The starting design was a 75-residue minibinder of two helices, set against a disease resistance N-terminal domain-containing protein from Solanoideae.

Target sequence: MAEAFLQILLDKLTSVIREELGLLFGFENEFKRLSDMFSAIQEVLEDAQEKQLKDKTIKNWLKKLNVAAYDIDDILDECKTEATRFEQSRLGLYHPGIITFRHKIGKRMKEMTEKLDAIDEERRKFPLDERIVERQTARRETGAHLK

Starting binder: MSAFTLEVVIDIFLILAKAILDFMEGIYENMKRSGASEEELERFRRRYRRVVRRFREERRRLERRLRRREEEEES

Modelled complex:
């Protein structure tokens, strides 16, 4: 169920924070507030989900959100692995490794964000669009590269 | 080292929350199309707006605290 999955993912993120940071950083209260926010989201989804579970479009969106959650799990595992490697480095010879690692994670997070934005574009496929497409096609894609 | 990991975790958390909020907008539009009553739509909208405000507040707080930590590590 989608609600249970969100809770499991939130618990996993909280566990990672506690393992790496402990109580020294004082972020536990902030993550508790975020957990409460996700619980509130879950309650709203439960109300809608009883009426919407049979909707094919809603099921597809939930499935894509689940896929993104697995990408998050992979990213967190990579962060744990690299944190261990850098802790054991005594000579500082992994300077290029740190730069490469940050670039890899940044790229993965960008790709994940693009996948999630694509879900929103699929939602907009509804057919009031035939006449609007001609007018608004140039608005979104004409942009400078962001630095 | 652990500062970068914390930053990644917080960013992931905020990205996921934003994606779920966008998904909730899709649910709202589908409720409208399905003929949900005005009372159901107002109730969902009110609860949704409250969650969005909490998200924006927590994002702002987290970003501020991360910035302060980066300044402390530089000195």

Helix 1 supplied most of the hydrophobic interface, with F13 against target L10, L13, F31, L34 and F38, and F23 among target L45, I58, W61 and L62. Helix 2 covered target M37 and formed salt bridges through R47 and R65. All structures and effects on binding described here were computed rather than measured. Each variant was made from the best design so far, called the parent.

The I15K+A19L+S34T variant gained predicted binding strength over the starting design. In helix 1, L19 kept alanine's contact with target L116 and also reached L65, as a longer nonpolar side chain can. K15 lay against target T113 instead of M112, and T34 hydrogen-bonded to target Q52, which serine had only grazed. Any of these may have helped, and all were carried forward.

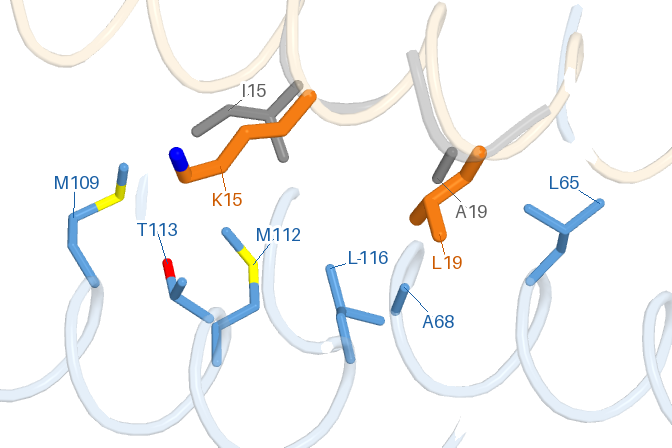
A19L and I15K near target L65, T113 and L116, with old side chains gray, new ones orange and target residues blue. Only one of the repeated predictions is pictured each time, with dashes for its possible hydrogen bonds; only those that persist from model to model count as bonds in the text.

K15H+F23M+E58N, placed in the parent, shifted predicted binding very unfavorably. The variant could not be placed reliably on the target. Removing the F23 ring from the hydrophobic pocket around target W61 was one possible cause, but K15 and E58 had also made contacts.

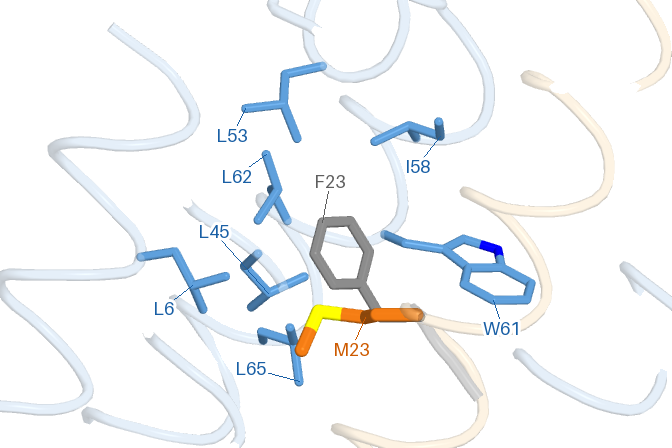
F23M laid onto the parent's pose, among target L45, I58, W61 and L62.

In the model, I12L+R33K+E58Y appeared to leave the binder worse at binding. I12 had rested on target I72, I75, L76 and M109, and E58 on target R33, while the binder's own R33 had no regular partner. No dependable complex emerged to explain the loss.

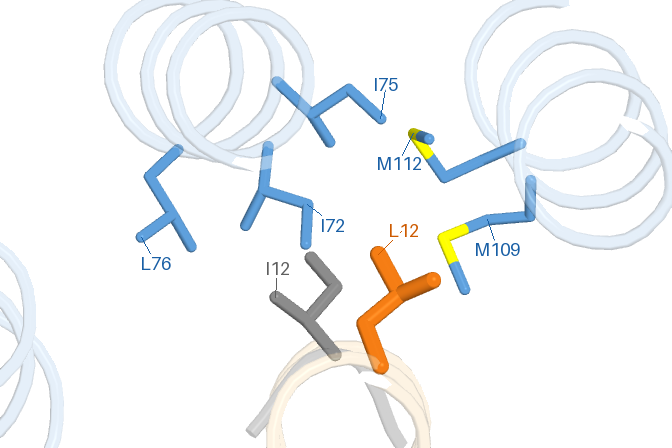
I12L beside target I72, I75, L76 and M109.

The L6I+E40R+R49E variant was predicted to be beneficial and became the parent. I6 kept leucine's aromatic neighbors, target F25, F27 and F31. In helix 2, R40 exchanged a hydrogen bond to target Q49 for one to the backbone of target D47, plausibly suiting that acidic neighborhood better than glutamate. Position 49 stayed out of the interface.

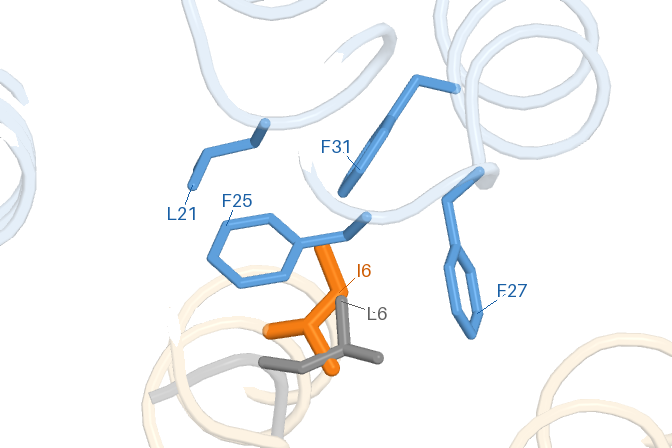
L6I beside target F25, F27 and F31.

The modelled interaction of L16A+D22E+F55K lost strength against the parent. L16 had touched target L9, I72 and L116, whereas alanine hardly reached the surface. K55 put a charge against target M37 in place of a ring. These changes may have outweighed the new salt bridge from E22 to target R123.

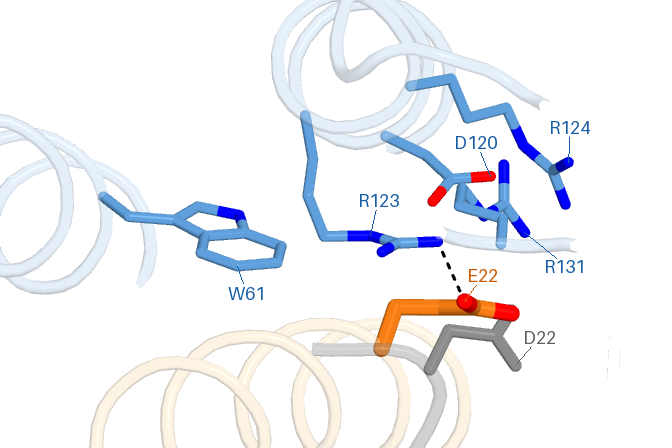
D22E near target W61, D120 and R123.

D11Y+A17G+R65N shifted computed binding sharply for the worse, leaving no trustworthy pose. R65 had bonded to target E30 and the G26 backbone, a reach asparagine lacks. Glycine, which tends to destabilize helices, removed the methyl group facing target F38, and tyrosine added bulk beside target M109. Their separate costs remained unknown.

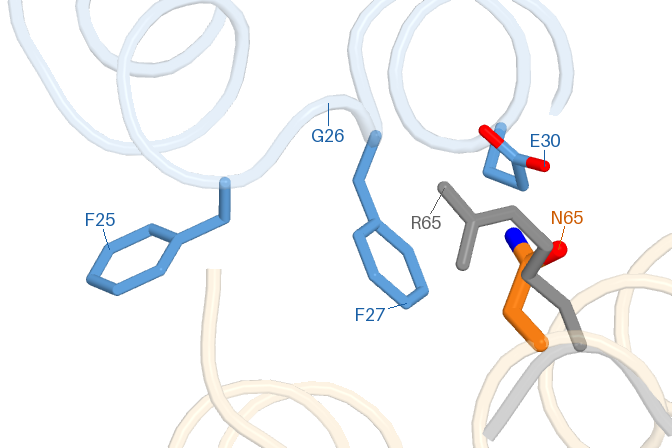
R65N laid onto the parent's pose, near target G26, F27 and E30.

In the model, R47K left the binder no better or worse, and it was not kept. Lysine lost contact with target E43 but preserved the packing against target V44 and the salt bridge to D47, suggesting that either long, positive side chain served.

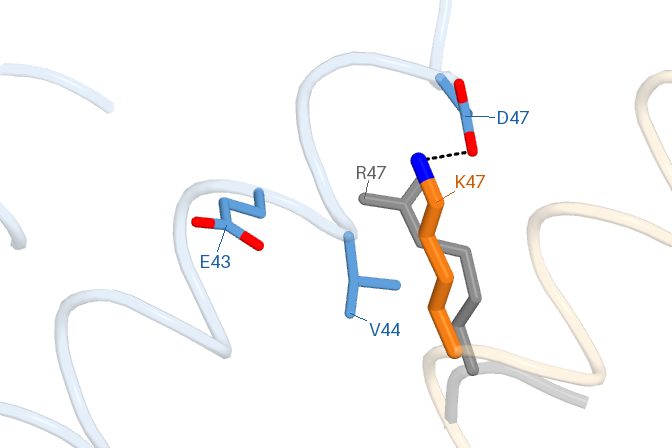
R47K beside target E43, V44 and D47.

The predicted verdict on E29L+M31Y+R61Q was strongly detrimental. E29 had contacted target D129 and I132, and M31 target A48 and Q52, but their replacements only brushed the surface. Binder N30 also lost its hydrogen bond to target D55. Loosening this end of helix 1 probably cost more than Q61 gained by turning a repulsion with target R33 into a hydrogen bond.

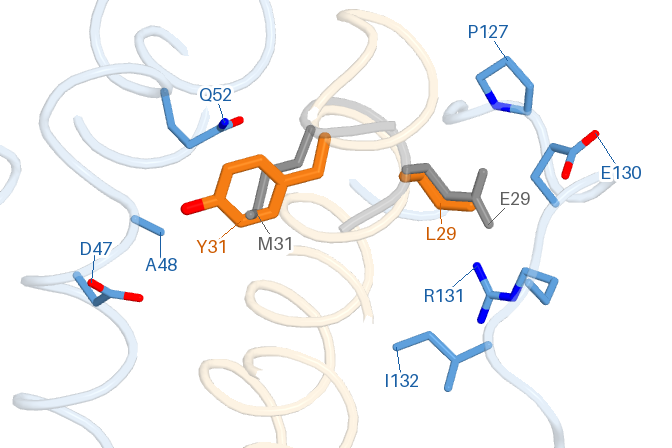
E29L and M31Y near target A48, Q52, P127 and E130.

The F23I+R43A+R65E variant kept roughly the parent's predicted strength and was set aside. I23, still hydrophobic, sat against target W61 and L62. Salt bridges to target D47 and E30 disappeared, and E65 faced a like charge in the latter. The contacts did not explain why this cost so little.

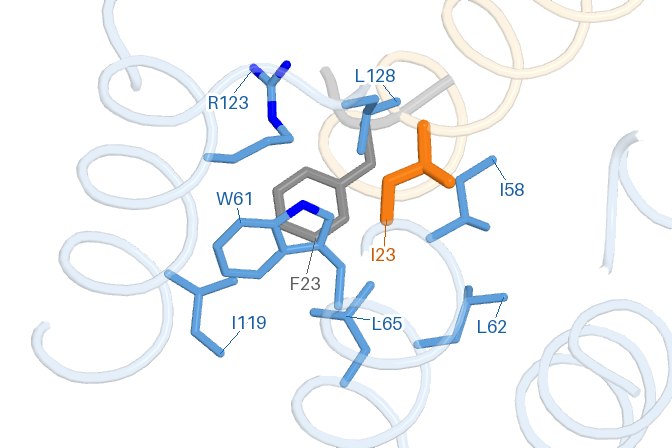
F23I beside target W61, L62 and L65.

F4Q+E25W+F44R, placed in the parent, shifted predicted binding unfavorably and moved the binder. Q4 gave up the ring's contacts with target F101, R102 and I105, and W25 found no stable partner. R44 left target V44 and formed a salt bridge with target E50. The new polar contacts apparently did not repay the losses.

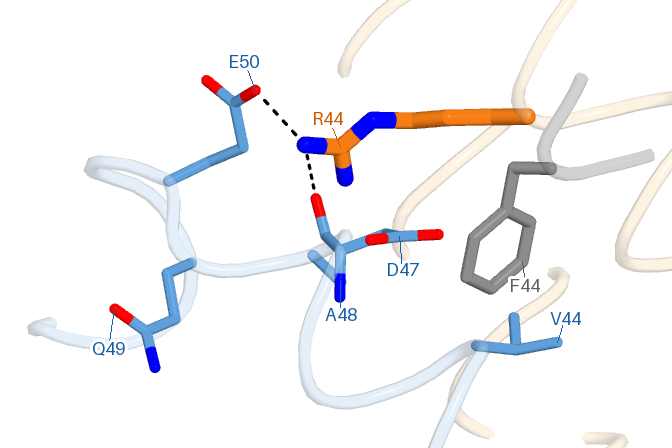
F44R near target V44, D47, A48 and E50.

I6V appeared to make no difference to modelled binding, so the parent stood. The smaller valine kept target F27 and traded F25 and F31 for L24, suggesting some freedom of size on this nonpolar patch.

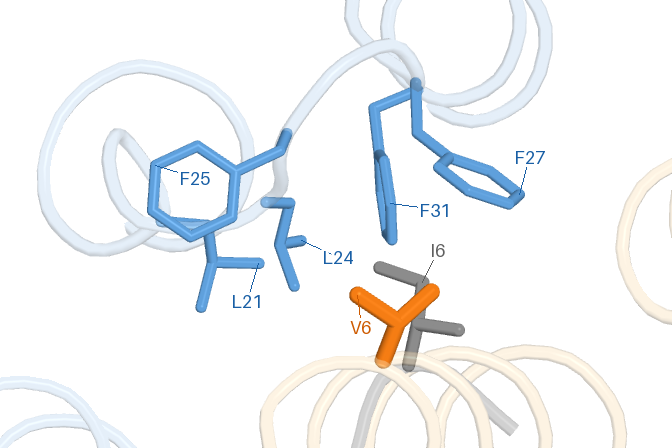
I6V near target L24, F25, F27 and F31.

L19Q+R33Y+R47Y was computed to be severely detrimental, and its placement was uncertain. Glutamine brought a polar amide where leucine had met target L65, L116 and I119, while Y47 removed the charge paired with target D47. Either could have mattered; binder R33 had been only marginally involved.

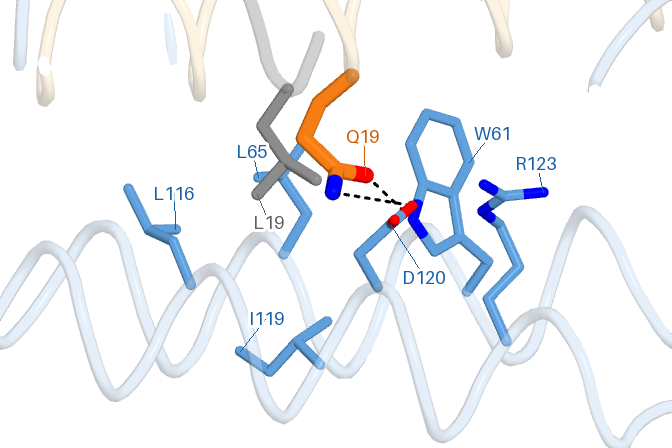
L19Q near target L65, L116, I119 and D120.

The interaction made by F55Y gained predicted strength, and the mutation was kept. Tyrosine lay on target M37 as phenylalanine had, but the binder settled differently: F13 reached target I17 and L21, and L14 reached target L34. The benefit may have come from this repositioning, since no hydrogen bond from the added hydroxyl to the target appeared.

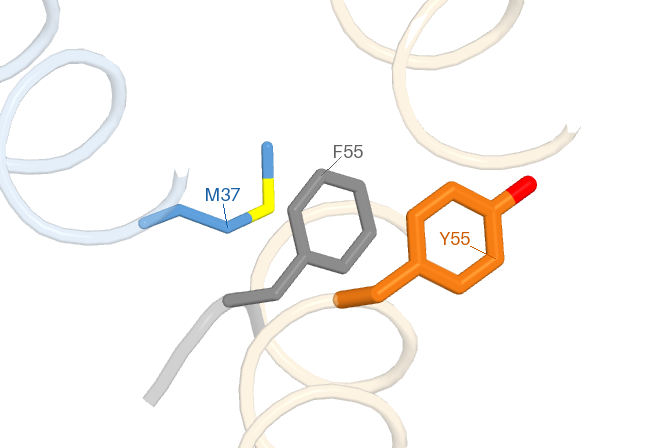
F55Y beside target M37.

F4K+I12L+R54I shifted predicted binding favorably and gave the next parent. L12 added target M112 and L116 to isoleucine's M109 and T113. I54 exchanged a salt bridge with target D36 for nonpolar contact with M37, while K4 let go of the target. I12L had earlier appeared in a losing variant, with a different parent and companions, which shows why a group's outcome cannot be assigned to one member.

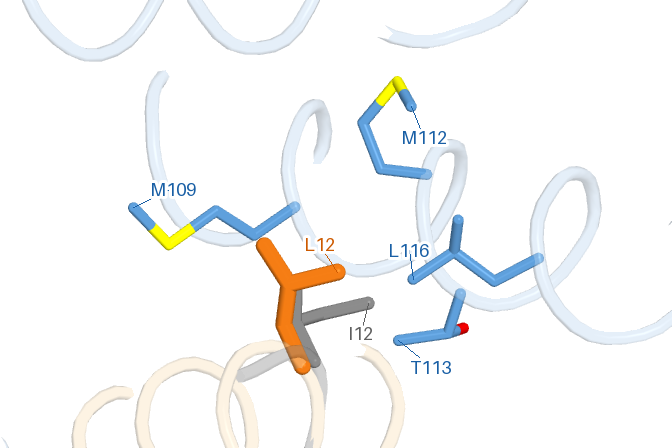
I12L beside target M109, M112, T113 and L116.

In the model, F23Q left the binder worse at binding. Phenylalanine had touched target L45, L53, I58, W61 and L62; glutamine retained only W61. Taken with the tolerated isoleucine, this single mutation suggested that the pocket preferred a hydrophobic occupant, although methionine had not sufficed alongside other changes.

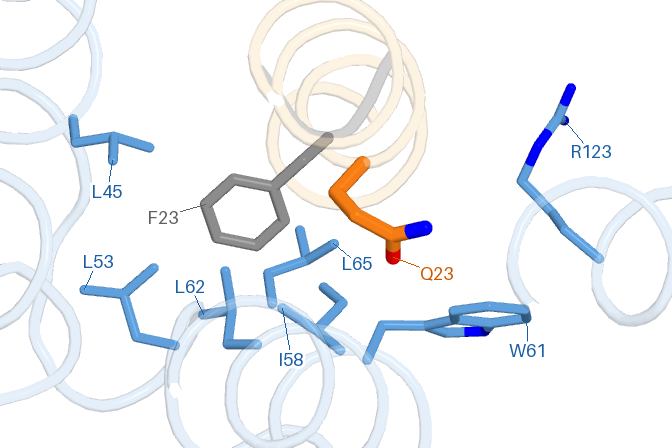
F23Q among target L45, L53, I58, W61 and L62.

The computed verdict on A17V+Y28H+R65V was heavily detrimental. H28 lost target L146, V65 lost target F27 and E30, and the pose moved. V17 still met target M37 and F38, but its branched side chain may have fitted poorly where alanine had sat.

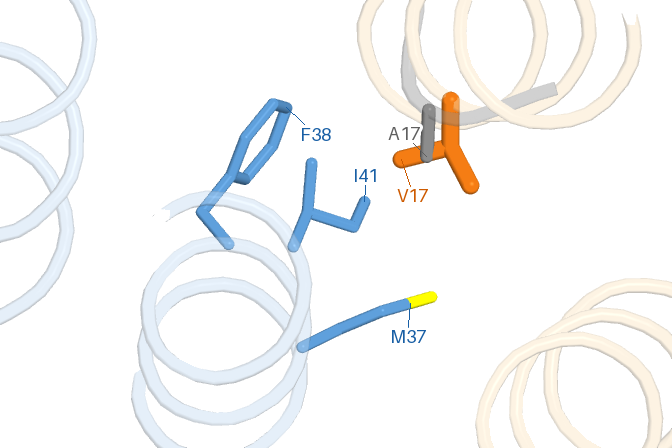
A17V beside target M37, F38 and I41.

K15H+L16M+R65Y about matched the parent's predicted strength and was not adopted. Flexible M16 reached target L13, L65, I72 and L116, where leucine had touched F38. Salt bridges to target D117 and E30 gave way to packing by H15 and a hydrogen bond from Y65, so gains and losses may have cancelled.

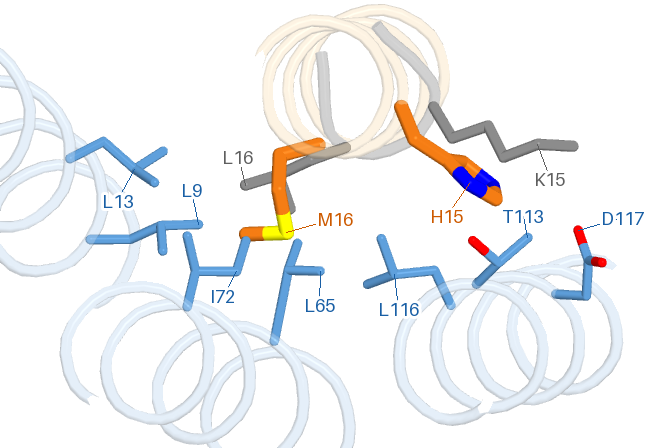
L16M and K15H near target L13, I72, L116 and D117.

D22Q+Y48E+R65H left predicted binding about where it was, and the parent stayed. Neutral Q22 hydrogen-bonded to target D120 and R123, replacing a repulsion from the first and a salt bridge to the second. Any benefit may have been offset as E48 lost target A144 and L146, and H65 lost target F27 and E30.

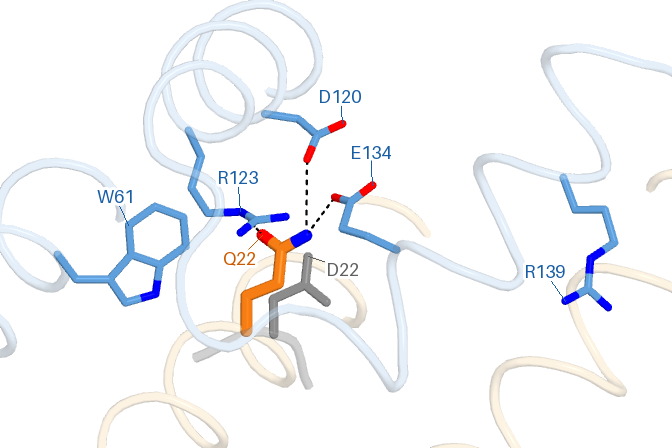
D22Q near target W61, D120 and R123.

The best design overall carried F4K+L6I+I12L+I15K+A19L+S34T+E40R+R49E+R54I+F55Y and was predicted to bind far better than the start, with a confidently modelled interface.

Final binder: MSAKTIEVVIDLFLKLAKLILDFMEGIYENMKRTGASEERLERFRRRYERVVRIYREERRRLERRLRRREEEEES

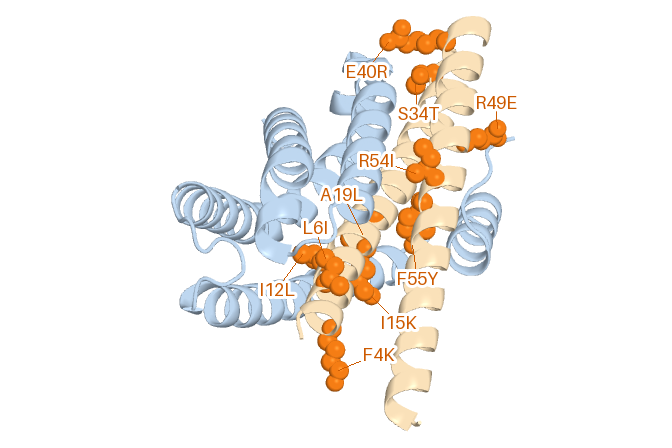
The final complex, with the target pale blue, the binder pale orange and side chains that differ from the start as orange spheres.

Against this target, the predictions favored a long hydrophobic face on helix 1: L12 against target M109 and M112, F13 among target L13, I17 and F38, L19 against target L116, and F23 in the pocket around target W61. Every improved design also kept a small alanine at 17 and a larger leucine at 16. On helix 2, they favored tyrosine at 55, the only mutation shown to help alone, with I54 joining it on target M37.

Around that core, the favored design matched polar partners: T34 with target Q52, K15 with target D117, and R40, R43 and R47 around target D47. The salt bridges from binder positions 43 and 65 could be lost in some combinations without predicted cost. The predictions argued most directly against a polar side chain at 23. More tentatively, because the mutations came in groups, they disfavored shrinking 16, glycine or valine at 17, glutamine at 19, lysine at 55, and loosening the contacts of positions 28 to 31.